Fitting an antibody to a Bacillus cytoplasmic protein

How does an antibody hold a surface where aromatic rings lie among charged and polar groups? Covering a ring releases ordered water, but covering a polar group has a cost unless the binder supplies a partner for it. Our target, a cytoplasmic protein from Bacillus, poses both problems at one site. Nothing here has been made or assayed: structures and binding effects alike are computed.

The target sequence is: MNLVNFEVLKNYESPSVYFCEHTMKHSCLIAIPSWNWSFLIDYTIDFKDEKPMLMKALEKYVSYDLVENVADAFYDYVFSKFN

The starting antibody Fv is: VH: QVQLVQSGAEVKKPGASVKVSCKASGYTFTDIIIHWVRQAPGQGLEWMGWIMIIFGRANYAQKVQGRVTMTADTSTSTAYMDLRSLRSDDTAVYYCARLKSEEGEHVWGQGTTVTVSS VL: DIVMTQTPLSLSVTPGQPASISCKSSQSLLNYQGISVLYWYLQKPGQPPQLLIYEASNRASGVPDRFSGSGSGTDFTLKISRVEAEDVGIYYCMQNRPSSVTFGQGTKVEIK

Structure prediction before any mutation:
């Protein structure tokens, strides 16, 4: 389980973001406890289909103009192992 | 030492398909993303998509969505890009590339020229 | 997609003189660590692109120190302190996000 602080979230009180890889289930849990929020990245779901779902899950917590940037930042972290 | 070696030039007619190969050496093939980028004559670089090798999952550029399939064969360390329903404006050099963000380790294949003409 | 805009698109430089190329992105390129995922390439005629600068400001291995990158977020610059004949080609900026990769239009650099 890895704790990450994201520059893109500095204006939202820089919440702690936790990443928990579940390699055998091909997934990674993203959790932001201060928001009571989590999202399960499923490596078996088409990226094109999953990203809109992650963006939808973030809409209530960040401005519309930044939601894609936050989603991309989370994916940057999750996929850094591969890219 | 990482290398990407691509298949040879292709000449195709409109409506045909082309499958370009990209053989990797010098690293673990399954833990990487391979990008495909093309360049029409006298034009800039155009990203076509990437494939995440370990899961066989691809993300395609919108412009080629529906006409392209990216696959990999881990037993031969080879990635493939299959472009269907070719048009004359698909004439380009096609590159495979490893574009690792954090370490500055960017490796490009030598390019594969695909010519689509009647 | 993130739009990458290069200026100028063409540049004629007297040998030994400096050159400067601008790249602007339509969205911030800062990643989770506050690092800009912006890359500069040189493409010489008949060759694949060659990486010059990674993460906005770091020179790739074997790249001469006359090349430097600067900028953060949305505004980036590549500078060549003294242009040499081997520097002729087309320069591209690139951003590398999981959702899509985009390139600038290219800047053709020539010796006059």
């Amino acid at each position: 389980m890895n704790l990450v602080n994201f520059e893109v979230l500095k204006n939202y009180e820089s919440p702690s973001v936790y990443f928990c890889e579940h390699t055998m289930k091909h997934s990674c849990l993203i959790a932001i406890p201060s928001w009571n929020w989590s999202f399960l990245i499923d490596y078996t779901i088409d990226f094109k289909d999953e990203k809109p779902m992650l963006m939808k899950a973030l809409e209530k917590y960040v401005s519309y103009d930044l939601v894609e940037n936050v989603a991309d930042a989370f994916y940057d972290y999750v996929f850094s192992k591969f890219n | 030492q990482v290398q990407l070696v691509q298949s040879g030039a292709e000449v195709k007619k409109p409506g045909a398909s082309v499958k370009v190969s990209c053989k990797a050496s010098g690293y673990t093939f399954t833990d990487i993303i391979i990008h495909w980028v093309r360049q029409a004559p006298g034009q800039g670089l155009e990203w076509m998509g990437w494939i995440m090798i370990i899961f066989g999952r691809a993300n395609y550029a919108q412009k080629v969505q529906g006409r392209v399939t990216m696959t990999a064969d881990t037993s031969t360390s080879t990635a493939y890009m299959d472009l269907r329903s070719l048009r004359s404006d698909d004439t380009a050099v096609y590159y495979c590339a490893r574009l690792k963000s954090e370490e500055g380790e960017h490796v490009w294949g030598q390019g594969t020229t695909v010519t689509v003409s009647s | 997609d993130i739009v990458m805009t290069q200026t100028p698109l063409s540049l004629s430089v007297t040998p030994g003189q400096p050159a400067s190329i601008s790249c602007k992105s339509s969205q911030s390129l800062l990643n989770y660590q506050g690092i800009s995922v912006l890359y500069w390439y040189l493409q010489k005629p008949g060759q694949p692109p060659q990486l010059l600068i990674y993460e906005a400001s770091n020179r790739a291995s074997g790249v001469p120190d006359r090349f430097s990158g600067s900028g953060s977020g949305t505004d980036f610059t590549l500078k060549i302190s003294r242009v040499e004949a081997e520097d002729v080609g087309i320069y591209y900026c690139m951003q590398n996000r999981p959702s899509s990769v985009t390139f600038g239009q290219g800047t053709k650099v020539e010796i006059k």

Numbering runs sequentially along each chain, without an antibody numbering scheme. Each step makes one replacement in the incumbent, the best design so far, and is judged against it.

We begin with light-chain Tyr32Phe in CDR-L1, where the tyrosine rests against target Phe6, Asp76 and Tyr77. Predicted binding is essentially unchanged, so the starting design remains the incumbent. The phenylalanine keeps target Tyr77 and exchanges its other neighbors for Val4 and Ser80, which suggests that the hydroxyl is dispensable.

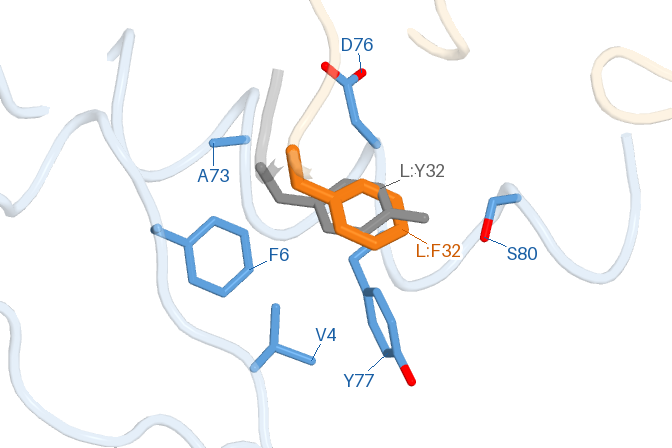
Light-chain Tyr32Phe, with the old side chain gray, the new one orange, and target residues including Phe6, Asp76 and Tyr77 blue. In every panel, a dashed line is a polar contact in that particular model; the text counts only contacts that most of the models share.

Light-chain Ser99Arg alters a CDR-L3 serine that touches target Phe47. The replacement is predicted to be tolerated, without a gain, and is not kept. The arginine forms salt bridges with target Asp72 and Asp76 and lies against Phe47, Tyr75 and Phe79. It also approaches target Lys51, and that repulsion, together with the cost of shedding water, may cancel the benefit.

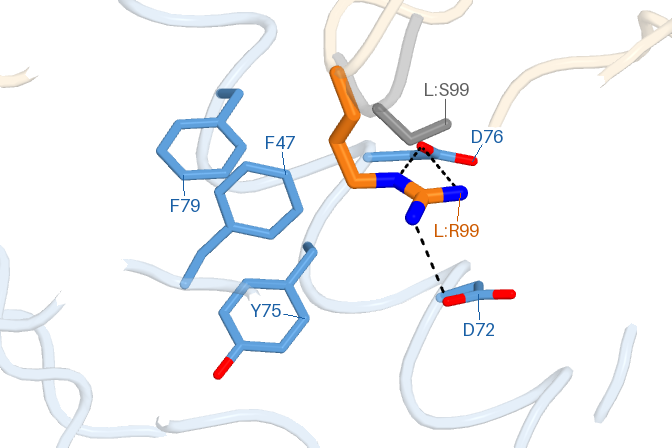
Light-chain Ser99Arg near target Phe47, Asp72 and Asp76, with the old binder laid onto the new pose.

In CDR-H3, heavy-chain Ser101Gln lengthens a residue that only grazes target Asn83. Predicted affinity is about the same, and the serine stays. The glutamine makes fuller contact with that asparagine, but restraining a flexible polar side chain may cost as much as it returns.

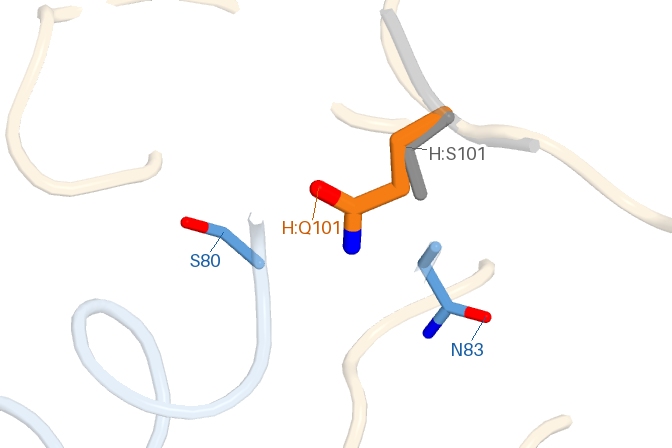
Heavy-chain Ser101Gln near target Ser80 and Asn83, with the old binder laid onto the new pose.

Next is heavy-chain Ile33His in CDR-H1. The isoleucine leans on target Phe82, and their backbones share a hydrogen bond. This step is computed to be neutral, leaving the incumbent in place. Histidine preserves both interactions, so its ring seems an adequate substitute. Elsewhere, hydrogen bonds to target Asn83 appear while some packing is lost.

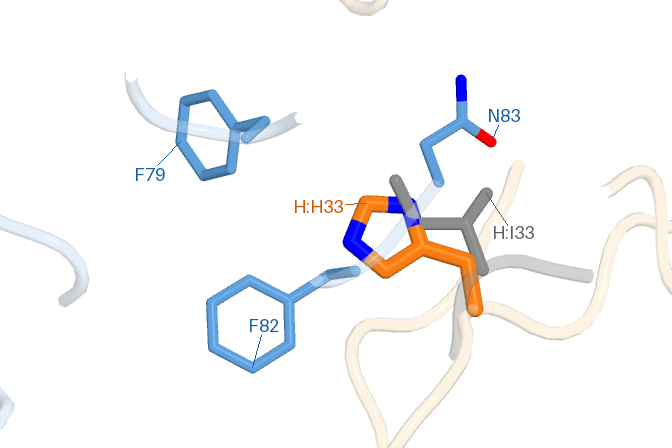
Heavy-chain Ile33His beside target Phe79, Phe82 and Asn83.

Light-chain Asn96Asp turns an amide into an acid at a CDR-L3 position in slight contact with target Asn83. Predicted binding is reduced, and the asparagine is retained. The variant cannot be placed reliably on the target, so we have no new contacts to read. One possibility is that a carboxylate, charged and unable to donate a hydrogen bond, is a poor neighbor for this end of the target chain.

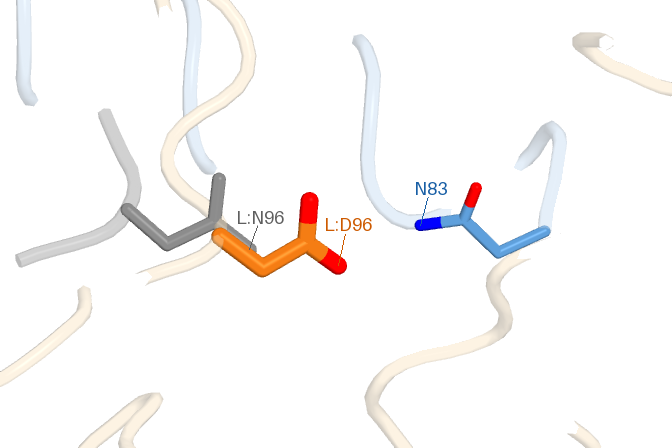
Light-chain Asn96Asp with target Asn83.

In CDR-H2, heavy-chain Met52Trp enlarges a side chain lying against target Phe79 and Phe82. Predicted binding is about level, so tryptophan is not adopted. The indole touches target Tyr43 and Phe82, and heavy-chain Ser101 gains hydrogen bonds to target Asn83, but heavy-chain Phe55 and Asn59 lose contacts. The added bulk appears simply to redistribute the packing.

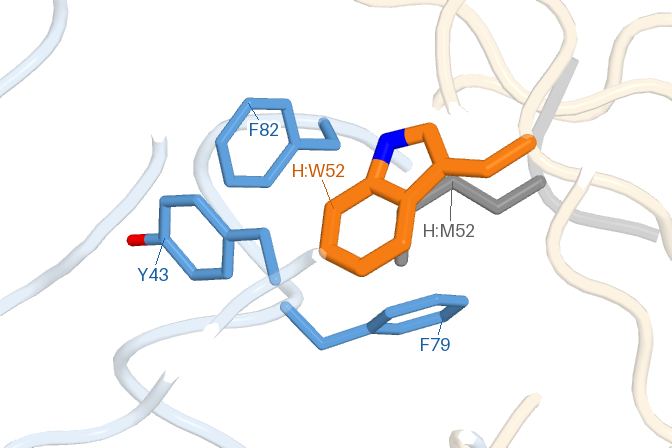
Heavy-chain Met52Trp among target Tyr43, Phe79 and Phe82.

Further along that loop, heavy-chain Asn59Pro replaces a residue that contacts target Phe47. It is predicted to be tolerated but no better, and the incumbent stands. The proline merely brushes target Lys48, suggesting that the asparagine's contact contributes little.

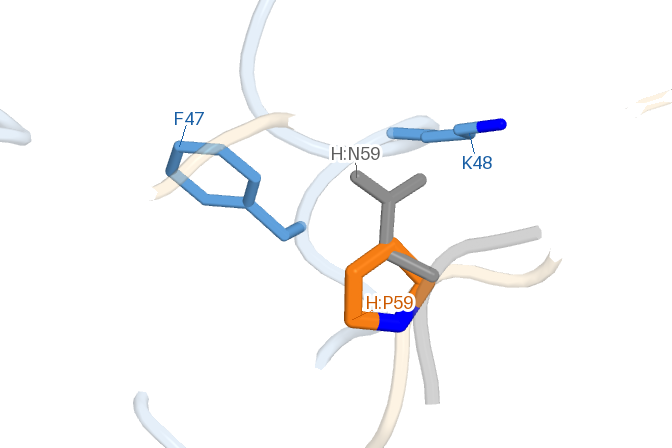
Heavy-chain Asn59Pro near target Phe47 and Lys48.

Heavy-chain Arg57Met, also in CDR-H2, exchanges a charged side chain resting on target Thr44 for a nonpolar one. This is predicted to boost binding, and the variant becomes the incumbent. Methionine settles among target Tyr43, Ile45, Asp46, Phe47 and Phe79, with a backbone hydrogen bond to Tyr43. The backbone of heavy-chain Ala58 now bonds to target Asp46 and Phe47, and heavy-chain Gln65 reaches target Lys48. A flexible hydrophobic chain probably enters this aromatic patch more easily than a guanidinium group can, letting the backbones pair.

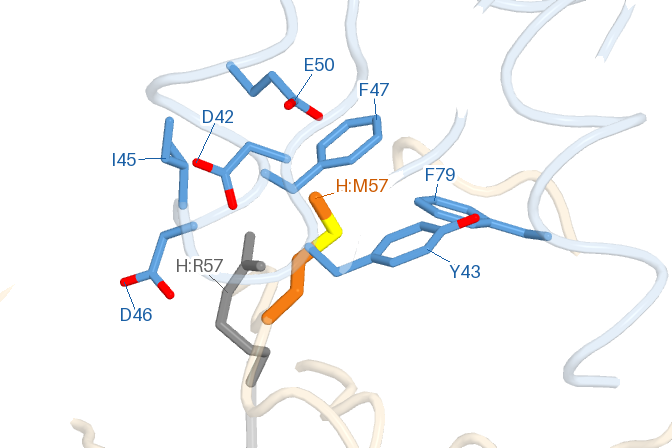
Heavy-chain Arg57Met with target residues including Tyr43, Asp46, Phe47 and Phe79.

Heavy-chain Trp50Ile shrinks a CDR-H2 residue whose indole meets target Phe47 and Phe79. Predicted affinity is far lower, so the tryptophan stays. No trustworthy arrangement of the complex emerges. Isoleucine is hydrophobic too, but it presumably lacks the broad, flat surface needed to span those rings.

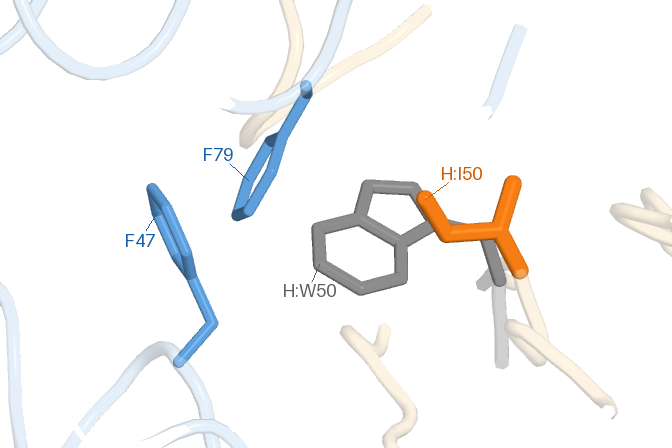
Heavy-chain Trp50Ile near target Phe47 and Phe79, with the variant laid onto the earlier design's pose.

Back in CDR-H1, heavy-chain Ile32Tyr changes a residue that scarcely reaches target Phe82. The replacement is computed to be favorable and is carried forward. The tyrosine is just as marginal to the interface, although heavy-chain Ile54 takes over from heavy-chain Phe55 against target Phe82. Its own contacts do not explain the gain; an effect on the shape of the loops is possible.

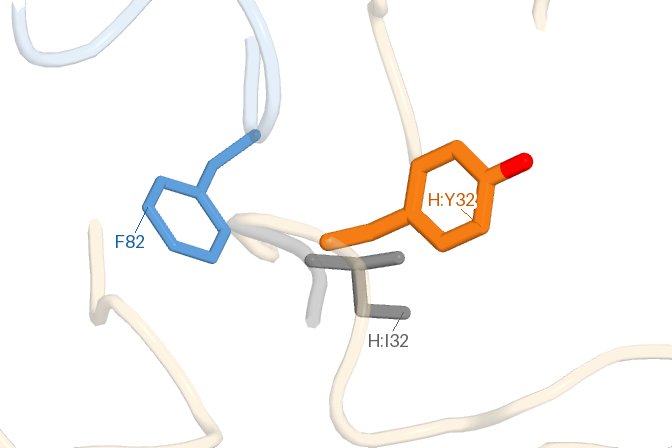
Heavy-chain Ile32Tyr with target Phe82.

Next door, heavy-chain Ile33Ser replaces an isoleucine that now touches target Phe82 and Asn83 and still has its backbone bond to Phe82. The change is predicted to diminish binding and is set aside. Serine keeps the backbone bond and adds a hydrogen bond to target Asn83, but gives up the packing, while heavy-chain His35 loses its own bond to that residue. Since histidine is tolerated here, the position seems to need enough bulk to cover target Phe82.

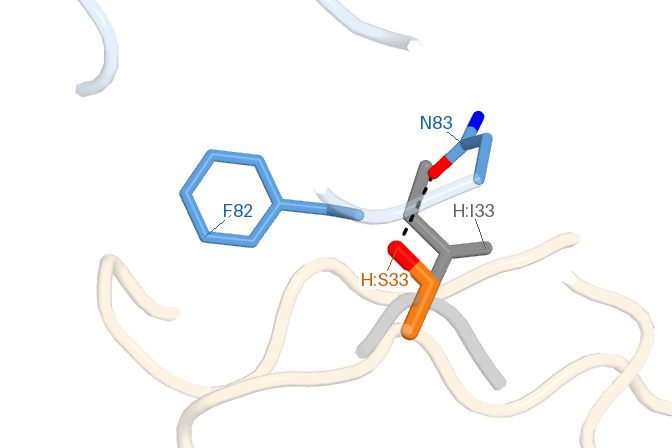
Heavy-chain Ile33Ser beside target Phe82 and Asn83.

Heavy-chain Lys100Phe puts a ring into CDR-H3, where the lysine lies along target Lys81 and Asn83. Predicted binding is sharply reduced, and the incumbent holds. The phenylalanine retains only the asparagine contact, and the antibody shifts on the target. Light-chain Pro98 loses target Tyr75, and light-chain Ser99 loses its hydrogen bonds to target Lys51 and Asp72. A rigid ring may not fit where a flexible chain does, with effects that spread across the interface.

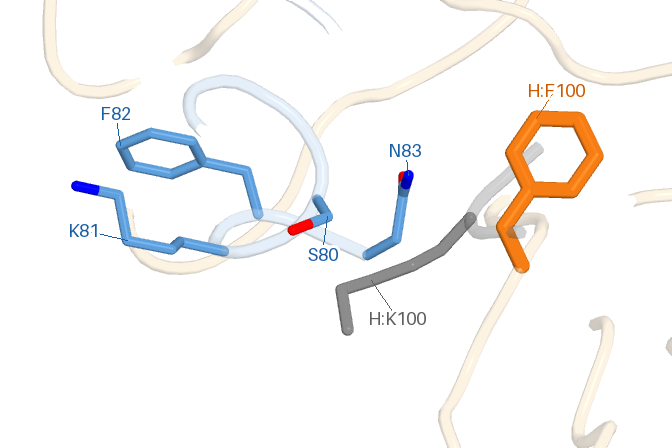
Heavy-chain Lys100Phe with target Ser80, Lys81, Phe82 and Asn83.

Light-chain Pro98Tyr changes the CDR-L3 proline nestled among target Phe47, Tyr75, Asp76 and Phe79. It is computed to be strongly unfavorable and is dropped. The tyrosine contacts only target Asp72 and Asp76, light-chain Ser99 loses its hydrogen bonds, and heavy-chain Met57 parts from target Phe47. Proline probably provides both a compact fit and a loop shape that positions its neighbor.

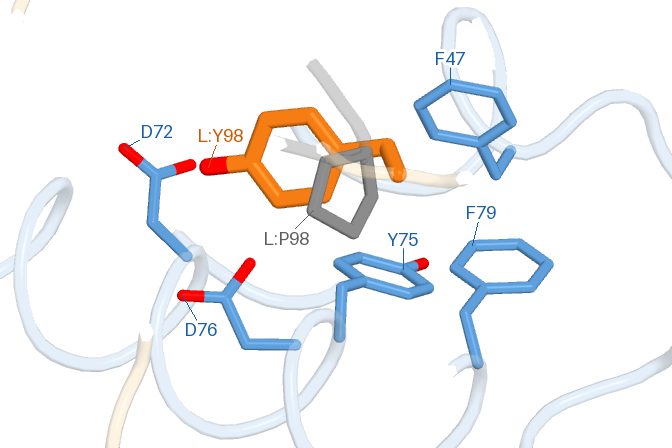
Light-chain Pro98Tyr among target Phe47, Asp72, Tyr75, Asp76 and Phe79.

With heavy-chain Met52Leu we return to a methionine that, in this incumbent, touches target Tyr43, Phe79 and Phe82. Predicted affinity is higher, and this variant takes over. Leucine has the same partners, so contacts alone do not account for the difference. It may fill the space with less flexibility to surrender than methionine, and without the rearrangement that accompanies tryptophan.

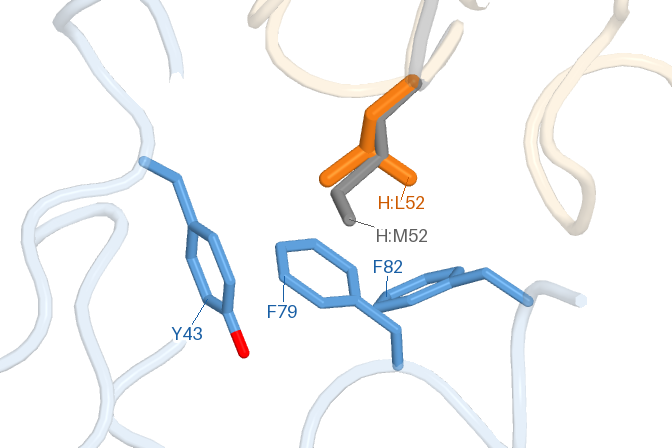
Heavy-chain Met52Leu among target Tyr43, Phe79 and Phe82.

Heavy-chain Ala58Leu enlarges a CDR-H2 residue whose backbone hydrogen-bonds to target Asp46 and Phe47. Predicted binding is effectively unchanged, and alanine remains. Leucine keeps the bond to target Phe47 and trades the one to Asp46 for packing, apparently an even exchange.

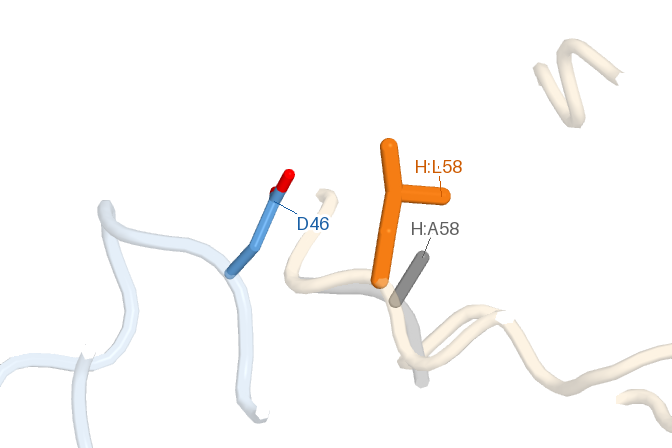
Heavy-chain Ala58Leu beside target Asp46.

Light-chain Pro98His places an imidazole where proline meets target Phe47, Tyr75, Asp76 and Phe79. This step is predicted to be severely damaging and is not kept. The position of the antibody is too uncertain to assign contacts. Although smaller than tyrosine, histidine may still be too large and polar, and it likewise releases proline's backbone constraint.

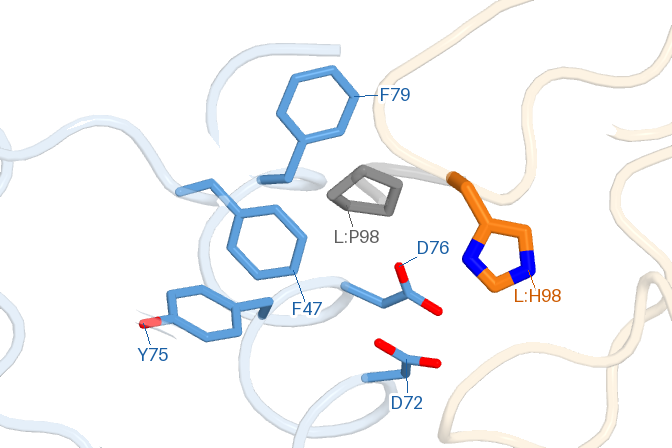
Light-chain Pro98His with target Phe47, Asp72, Tyr75, Asp76 and Phe79.

Light-chain Pro98Lys substitutes a flexible cation for the same proline, between those aromatic rings and target Asp76. Predicted affinity is much lower, so proline stays. Again there is no dependable model of the complex. Any attraction to the nearby acids seems unable to make up for the lost shape and rigidity.

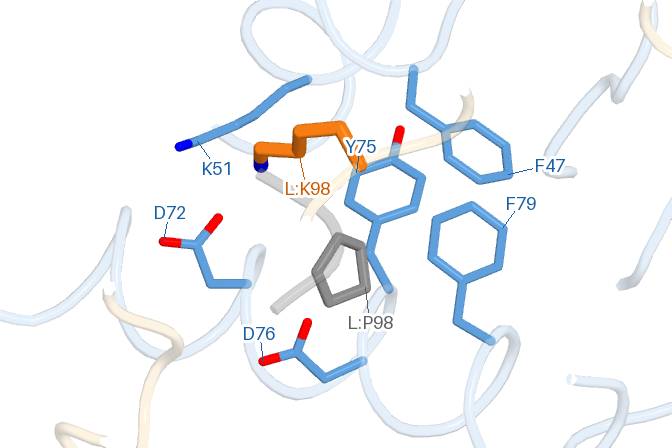
Light-chain Pro98Lys with target residues including Phe47, Lys51, Asp72 and Asp76.

The best design overall carries heavy-chain Ile32Tyr + Met52Leu + Arg57Met, with the light chain unaltered. Its predicted binding is greatly improved over the start, and its interface is modelled with confidence.

Its sequence is: VH: QVQLVQSGAEVKKPGASVKVSCKASGYTFTDYIIHWVRQAPGQGLEWMGWILIIFGMANYAQKVQGRVTMTADTSTSTAYMDLRSLRSDDTAVYYCARLKSEEGEHVWGQGTTVTVSS VL: DIVMTQTPLSLSVTPGQPASISCKSSQSLLNYQGISVLYWYLQKPGQPPQLLIYEASNRASGVPDRFSGSGSGTDFTLKISRVEAEDVGIYYCMQNRPSSVTFGQGTKVEIK

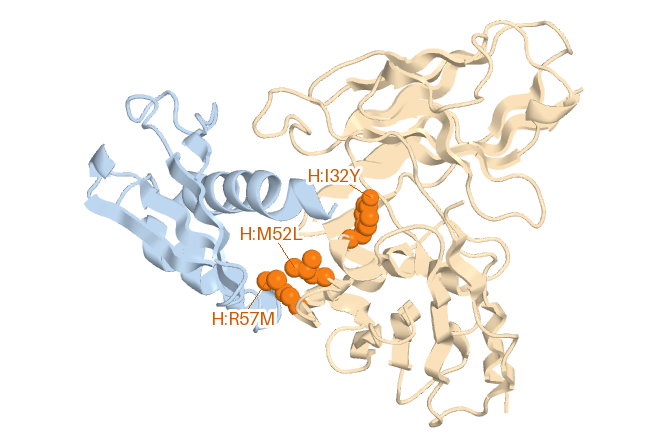
The whole final complex, with the target pale blue, the binder pale orange, and side chains that differ from the start as orange spheres.

So what does this target want? The predictions favor well-fitted hydrophobic side chains over target Tyr43, Phe47, Phe79 and Phe82. CDR-H2 supplies a broad ring at heavy-chain Trp50, a branched aliphatic group at heavy-chain Leu52 and a flexible, uncharged chain at heavy-chain Met57, with backbone hydrogen bonds from heavy-chain Ala58. In CDR-L3 they favor compact, rigid light-chain Pro98. On either side of it, light-chain Arg97 pairs with target Asp76, and light-chain Ser99 hydrogen-bonds to target Lys51 and Asp72.

Around target Phe82 and Asn83, the predictions favor some bulk at heavy-chain position 33, lysine over phenylalanine at heavy-chain position 100, and a neutral amide at light-chain position 96. They also prefer tyrosine at heavy-chain position 32, although it hardly meets the target. They argue against shrinking heavy-chain Trp50 or Ile33, making light-chain Asn96 acidic, or putting a larger residue in place of light-chain Pro98. Extra contacts, even salt bridges, do not by themselves raise predicted affinity at this site.